The target is an ArnR1-like winged helix-turn-helix domain-containing protein.

Target sequence: MALSKTQTKRLGGILTLMFGDDIPSDLLTTLITDGYIKVNGQKYDLTEKGLDEKNRLCTLAGLNIMYSSEKKETLK

Starting nanobody binder, numbered sequentially along the chain: QVQLQESGGGLVQAGGSLRLSCAVSGSSVNPDFMGWYRQAPGKQREFVASIVFDIFIFYRDSVKGRFTISRDNAKNTVYLQMNSLKPEDTAVYYCNAKIGIDLVRGNIADYWGQGTQVTVSS

Here is the predicted structure of the unmutated complex.
């Protein structure tokens, strides 16, 4: 894996939140403070920065996170 | 149809160990997310451990260092090795699996097992 320890925690945290599961509170705070995640009521949403970072880190790690049984649609 | 079956629960003395298993059937692919949750009587279900895309592993602080989540993709099975068990670990343990149908849009298939009882006596 080509990610640093910090990048690994960041990507894993973002992906786990995308699944709607909990992450350690200090990591959550860091993701919010750094602008990757925003609070939306009692939920967390990825910001545009957060989505871009997820895509960048997945590319660096060689991961295809679009593991969907549905066909992907290429928009650009 | 995806089904999860937990096994390995039981009664154990404090300080002892148990290994929980969760077999996934009815899926030709390994789920993207596998996790363990637990619920004691009168309490809310709480997160214990997760493994995401076979790479990212998280633990609840109170079990870190004592519990280990692992996965055998050939058997489509996830394990929770529980060491140094304490009475406070007593709960029904649930296996959870998630498949991201469209993770960017939040379309997730979410599956739960029926649970296995873990009882730690003092």
């Amino acid at each position: 894996m080509a990610l640093s320890k910090t990048q690994t925690k960041r990507l894993g945290g973002i992906l786990t939140l995308m699944f709607g599961d909990d992450i350690p509170s200090d990591l959550l705070t860091t993701l919010i403070t750094d602008g990757y995640i925003k609070v939306n009521g009692q939920k967390y949403d990825l910001t545009e920065k957060g989505l871009d970072e997820k895509n960048r880190l997945c590319t660096l790690a060689g991961l295809n996170i679009m593991y969907s049984s549905e066909k992907k649609e290429t928009l650009k | 149809q995806v089904q999860l079956q937990e096994s390995g629960g039981g009664l154990v003395q404090a300080g002892g160990s148990l290994r929980l298993s969760c077999a996934v059937s009815g899926s030709s692919v390994n789920p993207d997310f596998m996790g363990w949750y637990r619920q004691a009587p009168g309490k809310q279900r709480e997160f214990v451990a997760s493994i995401v895309f076979d790479i990212f592993i998280f633990y609840r602080d109170s079990v870190k260092g004592r519990f280990t989540i692992s996965r055998d993709n050939a058997k489509n099975t996830v394990y929770l090795q529980m060491n140094s068990l304490k009475p406070e670990d007593t709960a029904v343990y649930y296996c959870n699996a998630k498949i991201g149908i469209d993770l960017v849009r939040g379309n997730i298939a979410d599956y739960w097992g029926q649970g296995t009882q873990v009882t730690v006596s003092s």

All structures and binding changes described here are computational predictions, not experimental observations.

## Variant 1: CDR1 and CDR2

The starting binder is the first working design, and it cannot be placed reliably on the target, so its contacts are unknown. Are D32Y, V52Y and F56S together predicted to weaken or strengthen binding?

Result: They weaken predicted binding. The variant has no dependable placement either, so contacts cannot explain the decline.

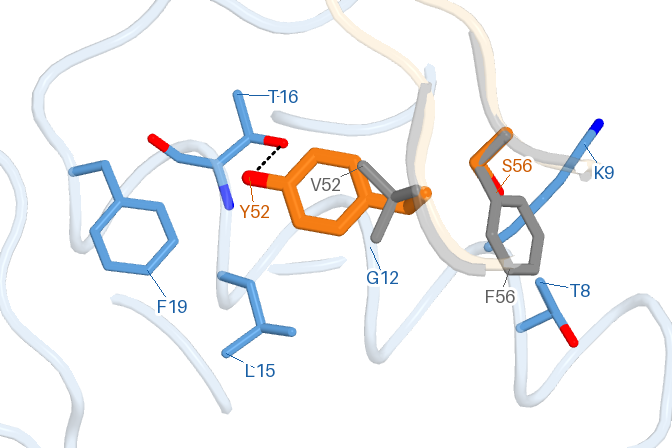
F56S and V52Y near target Gly12, Leu15 and Phe19, with the old binder overlaid on the new pose, old side chains gray, new ones orange and target residues blue. Throughout, dashed lines are the polar contacts of just the one model drawn; the description keeps to bonds found in a majority of the models.

## Variant 2: position 53

F53V replaces an aromatic ring in CDR2 with a small branched side chain. Would it likely compromise the binder's hold?

Result: Unlikely; the predicted hold stays about the same. With both placements uncertain, this says little about the ring's role. Phe53 stays.

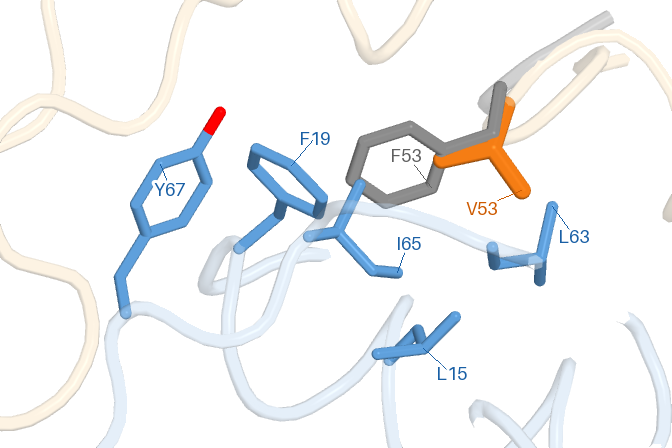
F53V with target Leu15, Phe19, Leu63 and Ile65.

## Variant 3: position 101

I101A trims a hydrophobic CDR3 side chain to a methyl group. Does it disrupt the modelled association?

Result: No, predicted association is essentially unaffected. The binding mode remains unresolved, and Ile101 stays.

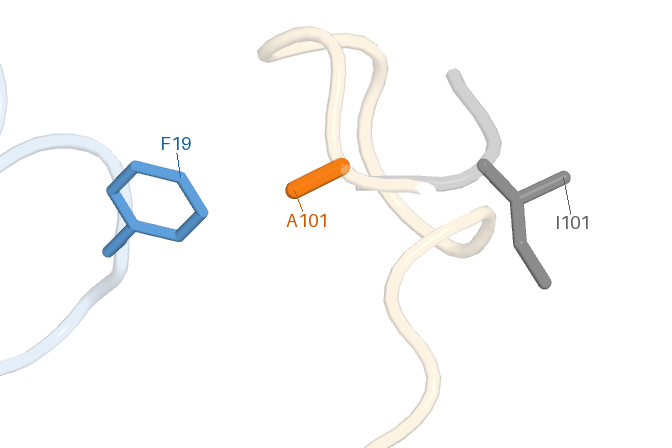
I101A with target Phe19, the old binder overlaid on the new pose.

## Variant 4: CDR2 and CDR3

F56W and L103F add aromatic bulk, D102R reverses a charge, and I108V shortens a side chain. If these go in, does predicted binding go down?

Result: Yes, it is expected to drop. No trustworthy interface emerges to suggest which change is responsible.

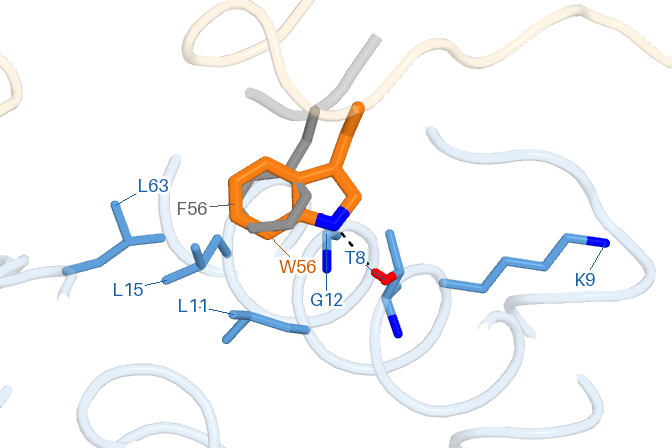
F56W with target Thr8, Leu11, Gly12, Leu15 and Leu63.

## Variant 5: positions 53, 99 and 102

F53N makes a CDR2 position polar, while I99F and D102E enlarge CDR3 side chains. Is this a predicted gain-of-affinity combination?

Result: No, it reduces predicted affinity. The placement is still uncertain, as is the cause.

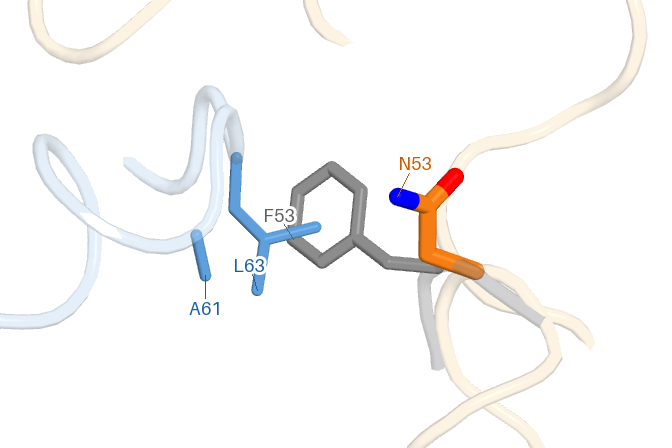
F53N with target Ala61 and Leu63, the old binder overlaid on the new pose.

## Variant 6: position 98

K98W exchanges a flexible, positive CDR3 side chain for a bulky neutral ring. Should this variant bind worse than the working design?

Result: Yes, it is predicted to bind worse. Lost charge or added bulk could be responsible, but there are no reliable contacts to distinguish them.

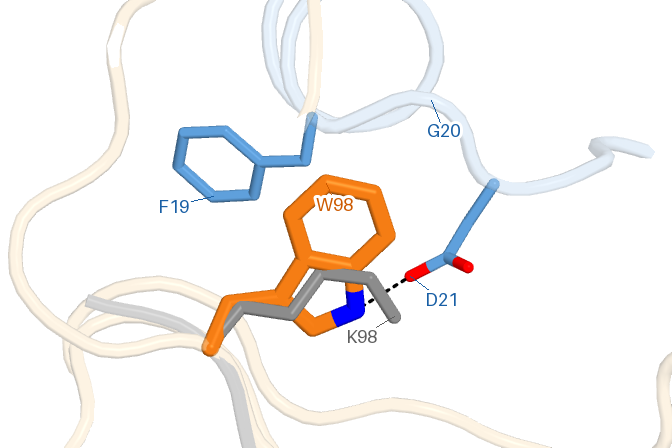
K98W with target Phe19, Gly20 and Asp21.

## Variant 7: CDR2 and CDR3

F58Y, I101Y and V104Y introduce tyrosines, and D102E lengthens an acidic side chain. Do they weaken or strengthen modelled binding?

Result: They weaken it in the prediction. The added rings yield no settled pose, and the loss is unexplained.

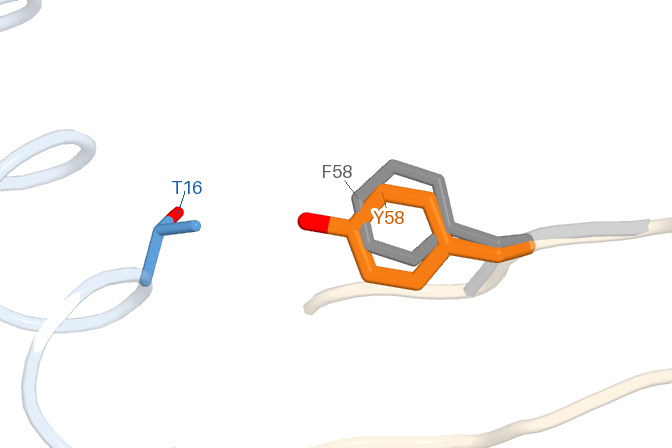
F58Y with target Thr16, the old binder overlaid on the new pose.

## Variant 8: CDR2 and CDR3

F53T and F58Y add hydroxyls, D102N removes a charge, and I108L shifts a branch point. Would they likely compromise the hold?

Result: Yes, the predicted hold loosens, again without an interpretable interface. The starting binder remains the working design.

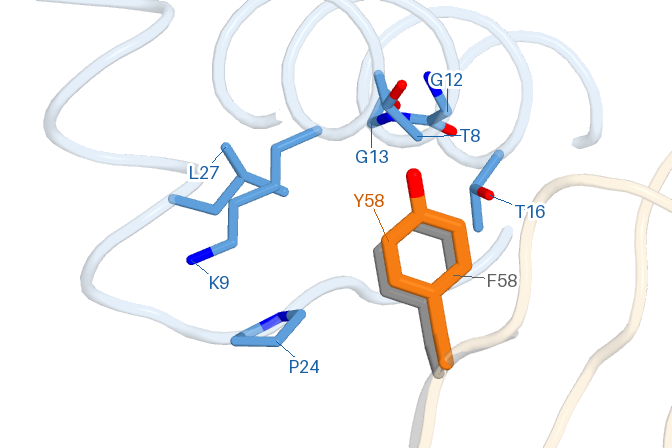
F58Y with target Lys9, Gly12, Thr16, Pro24 and Leu27.

## Variant 9: position 33

F33Y adds a hydroxyl to a CDR1 ring whose contacts are unknown. Does it disrupt the modelled association?

Result: No, predicted association is greatly promoted, and a well-defined pose appears. Binder Tyr33 rests against target Phe19 and Asp21 and hydrogen-bonds to Asp21. A polar partner for that carboxylate probably helps fix the binder's orientation. This becomes the working design.

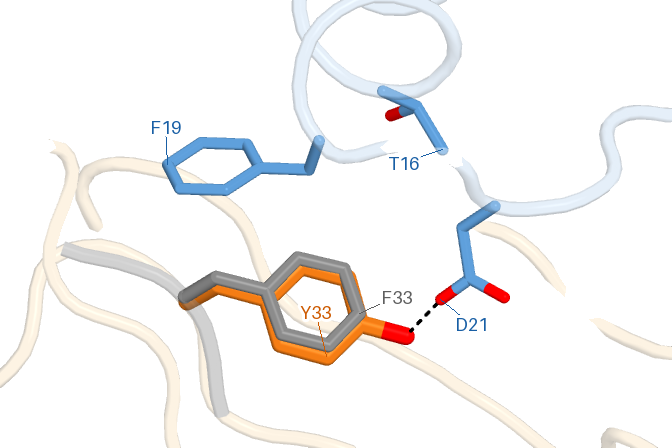
F33Y with target Thr16, Phe19 and Asp21.

## Variant 10: position 108

Binder Ile108 in CDR3 lies against target Phe19. If I108V removes one of its carbons, does predicted binding go down?

Result: Yes, it is expected to drop sharply, and the pose becomes unreliable. Thinner packing around target Phe19 may matter with this particular set of neighbours, though contacts cannot confirm it. Ile108 stays.

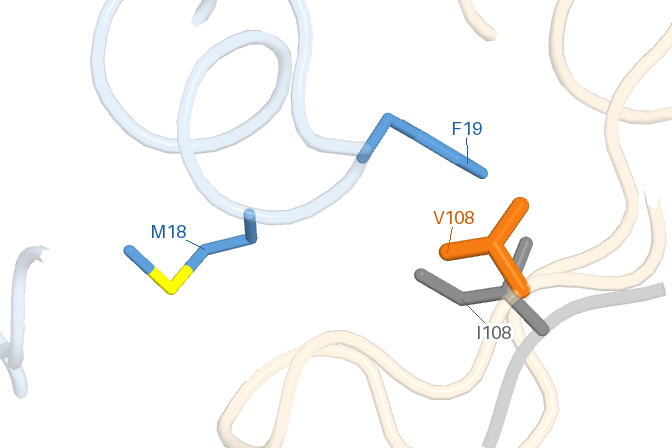
I108V with target Met18 and Phe19.

## Variant 11: positions 30, 33 and 100

Binder Asn30 has no consistent target partner, Tyr33 contacts target Phe19 and hydrogen-bonds to Asp21, and binder Gly100 grazes target Phe19 and Tyr67. Do N30S, Y33F and G100A make a predicted gain-of-affinity combination?

Result: No, they reduce predicted affinity. Binder Ser30 finds no partner, Ala100 meets target Phe19, and binder Phe47 now reaches target Asp22. Binder Phe33 keeps its packing but cannot form the hydrogen bond. That loss is a plausible cause, although it is not isolated here. The variant is dropped.

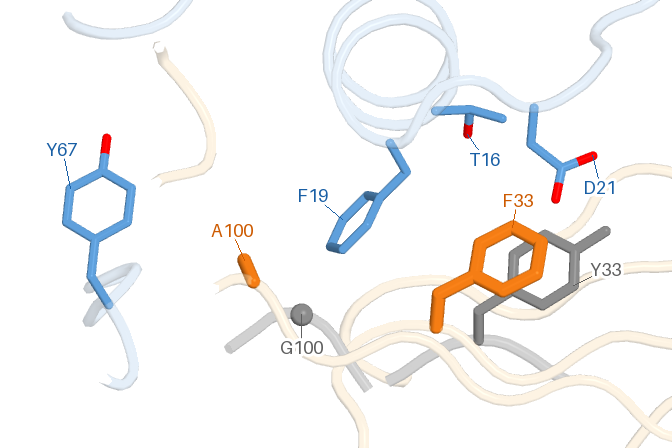
Y33F and G100A with target Phe19, Asp21 and Tyr67.

## Variant 12: CDR3

Binder Gly100 grazes target Phe19 and Tyr67, binder Arg105 contacts target Ser69, and binder Ala109 has no regular partner. With G100S, R105M and A109P, should the variant bind worse than the working design?

Result: Yes, it is predicted to bind far worse and loses its defined placement. Removing glycine and adding proline may restrict the loop's shape, but no single change can be blamed.

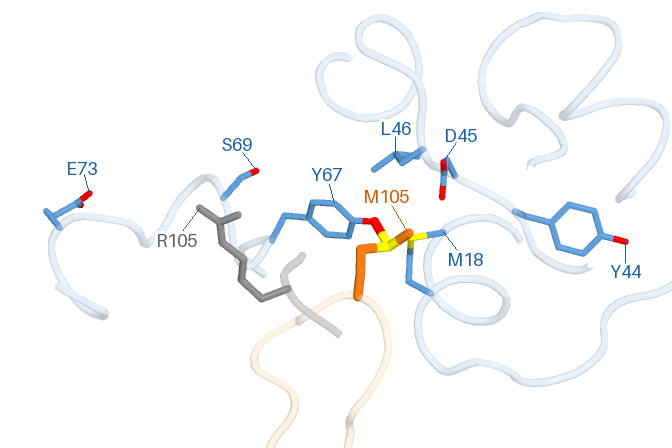
R105M with target Met18, Tyr67, Ser69 and Glu73.

## Variant 13: CDR2 and CDR3

Binder Phe56 sits against target Thr8, Leu11, Gly12, Leu15 and Leu63. Binder Lys98, Ile99 and Leu103 all reach target Phe19, Ile99 only lightly. Lys98 also forms a salt bridge with target Asp21, and Leu103 contacts target Met18 and Tyr67. Do F56M, K98L, I99T and L103Q weaken or strengthen modelled binding?

Result: They greatly weaken predicted binding, leaving no reliable pose. Giving up a ring and a salt bridge while bringing polar groups to a hydrophobic patch probably undermines several supports at once.

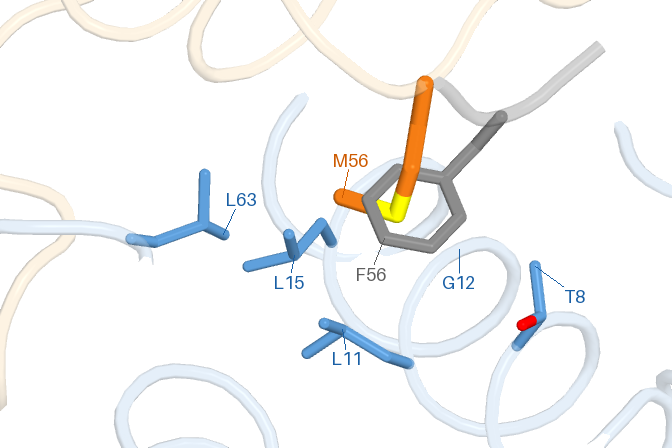
F56M with target Thr8, Leu11, Gly12, Leu15 and Leu63.

## Variant 14: CDR2 and position 104

Binder Val52 contacts target Phe19, and binder Phe56 covers the patch around target Leu15. Binder Phe58 meets target Gly12, Pro24 and Leu27, and binder Val104 meets target Glu70. Would V52Y, F56M, F58H and V104F likely compromise the hold?

Result: Yes, the predicted hold is far weaker and the placement uncertain. Target Gly12 has no side chain, so its helix surface may suit the flat phenylalanine rings that are lost. Crowding by binder Tyr52 is another possibility. The F33Y binder remains the working design.

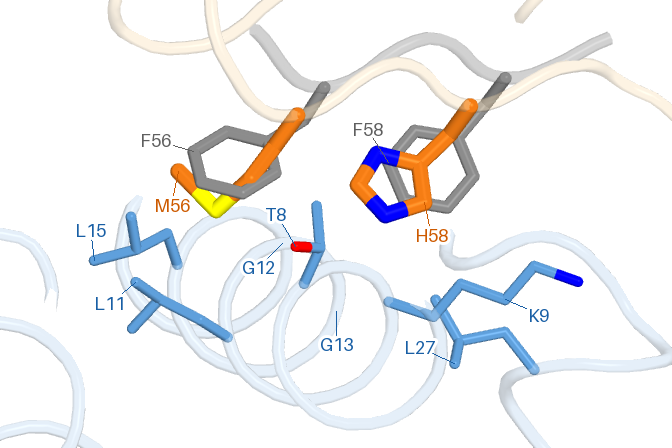
F56M and F58H with target Leu11, Gly12, Leu15 and Leu27.

## Variant 15: positions 30, 33, 52 and 104

Binder Tyr33 and Val52 both contact target Phe19, with Tyr33 also bonding to target Asp21. Binder Val104 meets target Glu70, while binder Asn30 has no steady partner. Do N30S, Y33F, V52P and V104G disrupt the modelled association?

Result: Yes, predicted association is severely disrupted, and the pose is no longer dependable. Variant 11 shares N30S and Y33F yet keeps a pose, so proline at 52, glycine at 104 or the absence of Ala100 may explain the larger loss.

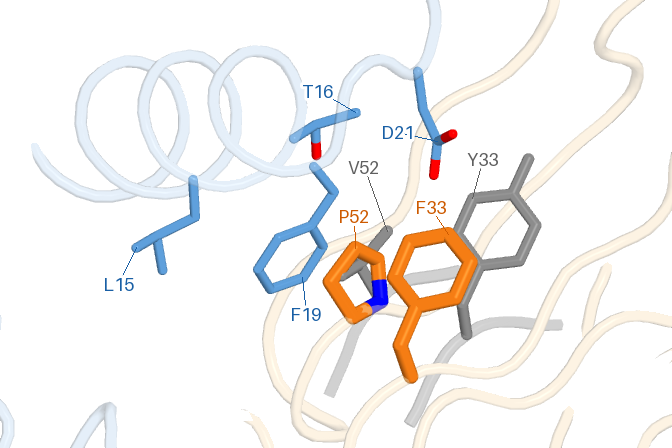
Y33F and V52P with target Leu15, Thr16, Phe19 and Asp21.

## Variant 16: positions 33, 52 and 108

Binder Tyr33, Val52 and Ile108 surround target Phe19, and Tyr33 hydrogen-bonds to target Asp21. If Y33K, V52I and I108V go in together, does predicted binding go down?

Result: No, it is expected to go up. Binder Lys33 still contacts target Phe19 and now forms a salt bridge with Asp21. Binder Ile52 extends its reach to target Leu15 and Thr16, and binder Val108 remains against target Phe19.

There are costs: binder Tyr37 loses a hydrogen bond to target Asp21, binder Asp102 leaves target Tyr67 and Ser69, and binder Asp61 approaches the like charge of target Asp26. Since I108V alone was harmful, the new salt bridge, the fuller packing or both probably compensate. All three changes enter the working design.

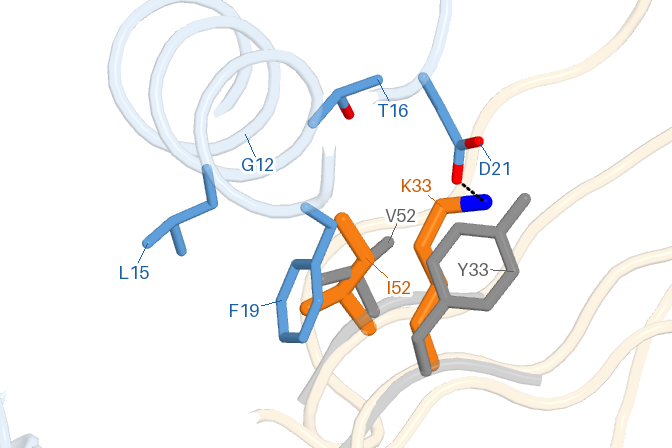
Y33K and V52I with target Leu15, Thr16, Phe19 and Asp21.

## Variant 17: position 104

In the current pose, binder Val104 only brushes target Met18. Is V104E a predicted gain-of-affinity substitution?

Result: Yes, predicted affinity improves. Binder Glu104 forms a salt bridge with target Lys54. Valine apparently contributed little, whereas the longer acidic side chain reaches a complementary charge. The change is carried forward.

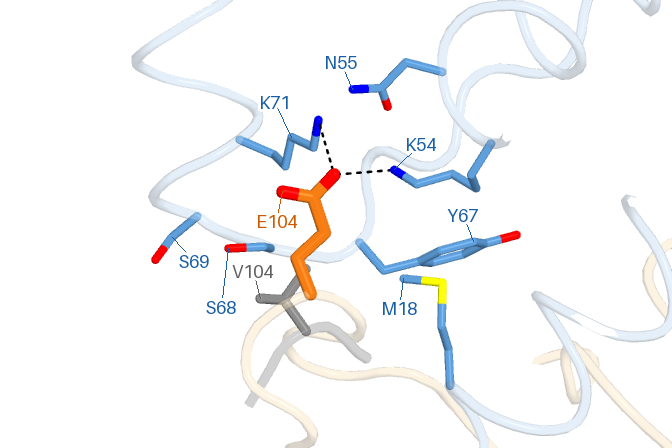
V104E with target Met18, Lys54, Asn55 and Tyr67.

## Variant 18: CDR1 and CDR3

Binder Ser28, Ala109 and Asp110 have no lasting target contacts, and binder Gly100 grazes target Phe19. With S28G, G100A, A109M and D110S, should the variant bind worse than the working design?

Result: No, it is predicted to bind better. Binder Ala100 settles against target Phe19, and binder Met109 reaches target Leu75. Binder Gly28 skims target Thr74, while binder Ser110 remains unpartnered. Elsewhere, binder Lys98 gains a hydrogen bond to the target's Phe19 backbone, and binder Ile101 gains contact with target Tyr67 and Lys71.

Broader hydrophobic contact probably helps, but the credit belongs to the group; G100A also appeared in the weaker variant 11. All four changes are kept.

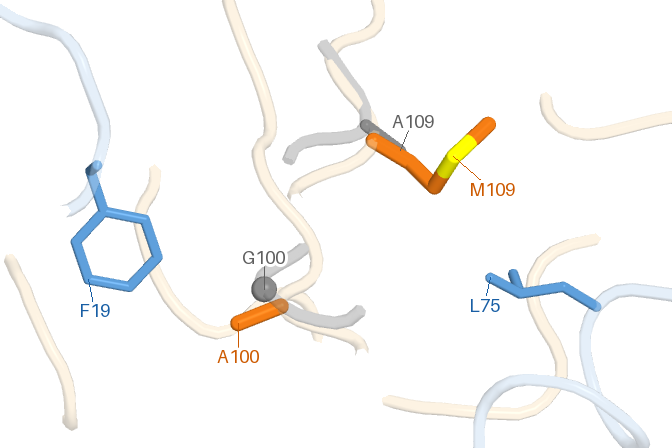
G100A and A109M with target Phe19 and Leu75.

## Variant 19: CDR1 and CDR3

Binder Ile101 lies against target Tyr67, Lys71 and Lys72, and its backbone hydrogen-bonds to that of target Ser68. Binder Glu104 pairs with target Lys54, while binder Gly28 and Tyr111 brush target Thr74 and Leu75, respectively. Do G28N, I101Y, E104F and Y111M weaken or strengthen modelled binding?

Result: They greatly weaken predicted binding. Binder Tyr101 shifts to target Leu75 and Lys76, losing the backbone bond. Binder Phe104 contacts target Leu51 and Lys54 but cannot form a salt bridge. Binder Asn28 and Met111 have no steady partners, and binder Asp102, which had regained target Tyr67, loses it. The new ring contacts probably fail to repay the lost polar bonds. The variant is dropped.

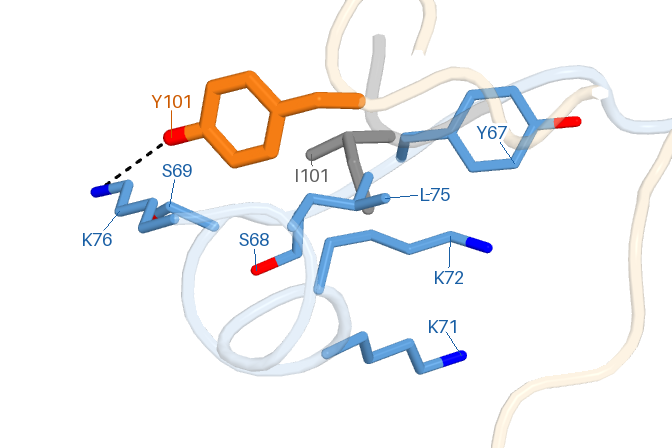
I101Y with target Tyr67, Ser68, Lys71, Leu75 and Lys76.

## What the predictions favor

The best design is variant 18, which has a confidently modelled interface and is predicted to bind far better than the start.

Final sequence: QVQLQESGGGLVQAGGSLRLSCAVSGSGVNPDKMGWYRQAPGKQREFVASIIFDIFIFYRDSVKGRFTISRDNAKNTVYLQMNSLKPEDTAVYYCNAKIAIDLERGNVMSYWGQGTQVTVSS

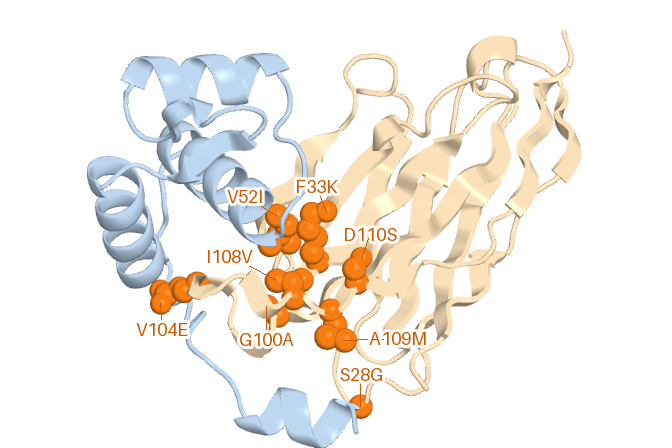
The final complex, with the target pale blue, the binder pale orange and side chains that differ from the start as orange spheres.

The predictions favor enclosing target Phe19 with nonpolar surfaces, here from binder Ile52, Phe53, Ala100, Leu103 and Val108. Binder Phe56 and Phe58 lay aromatic rings against the helix around target Gly12, while binder Ile99 and Met109 cover target Leu75. Binder Ile101 sits against target Tyr67, its backbone paired with target Ser68.

Around this core, the modelled interface favors complementary charges. Target Asp21 suits a hydrogen-bond donor or positive group at binder position 33, alongside Lys98. Target Lys54 suits glutamate at binder position 104, and target Lys71 pairs with binder Asp32.

The predictions disfavor phenylalanine at binder position 33, tryptophan at 98, and shortening Ile108 without accompanying changes. Replacing Phe56 or Phe58, or placing aromatic rings at 101 or 104, also looks risky, although those changes were only tried in combinations.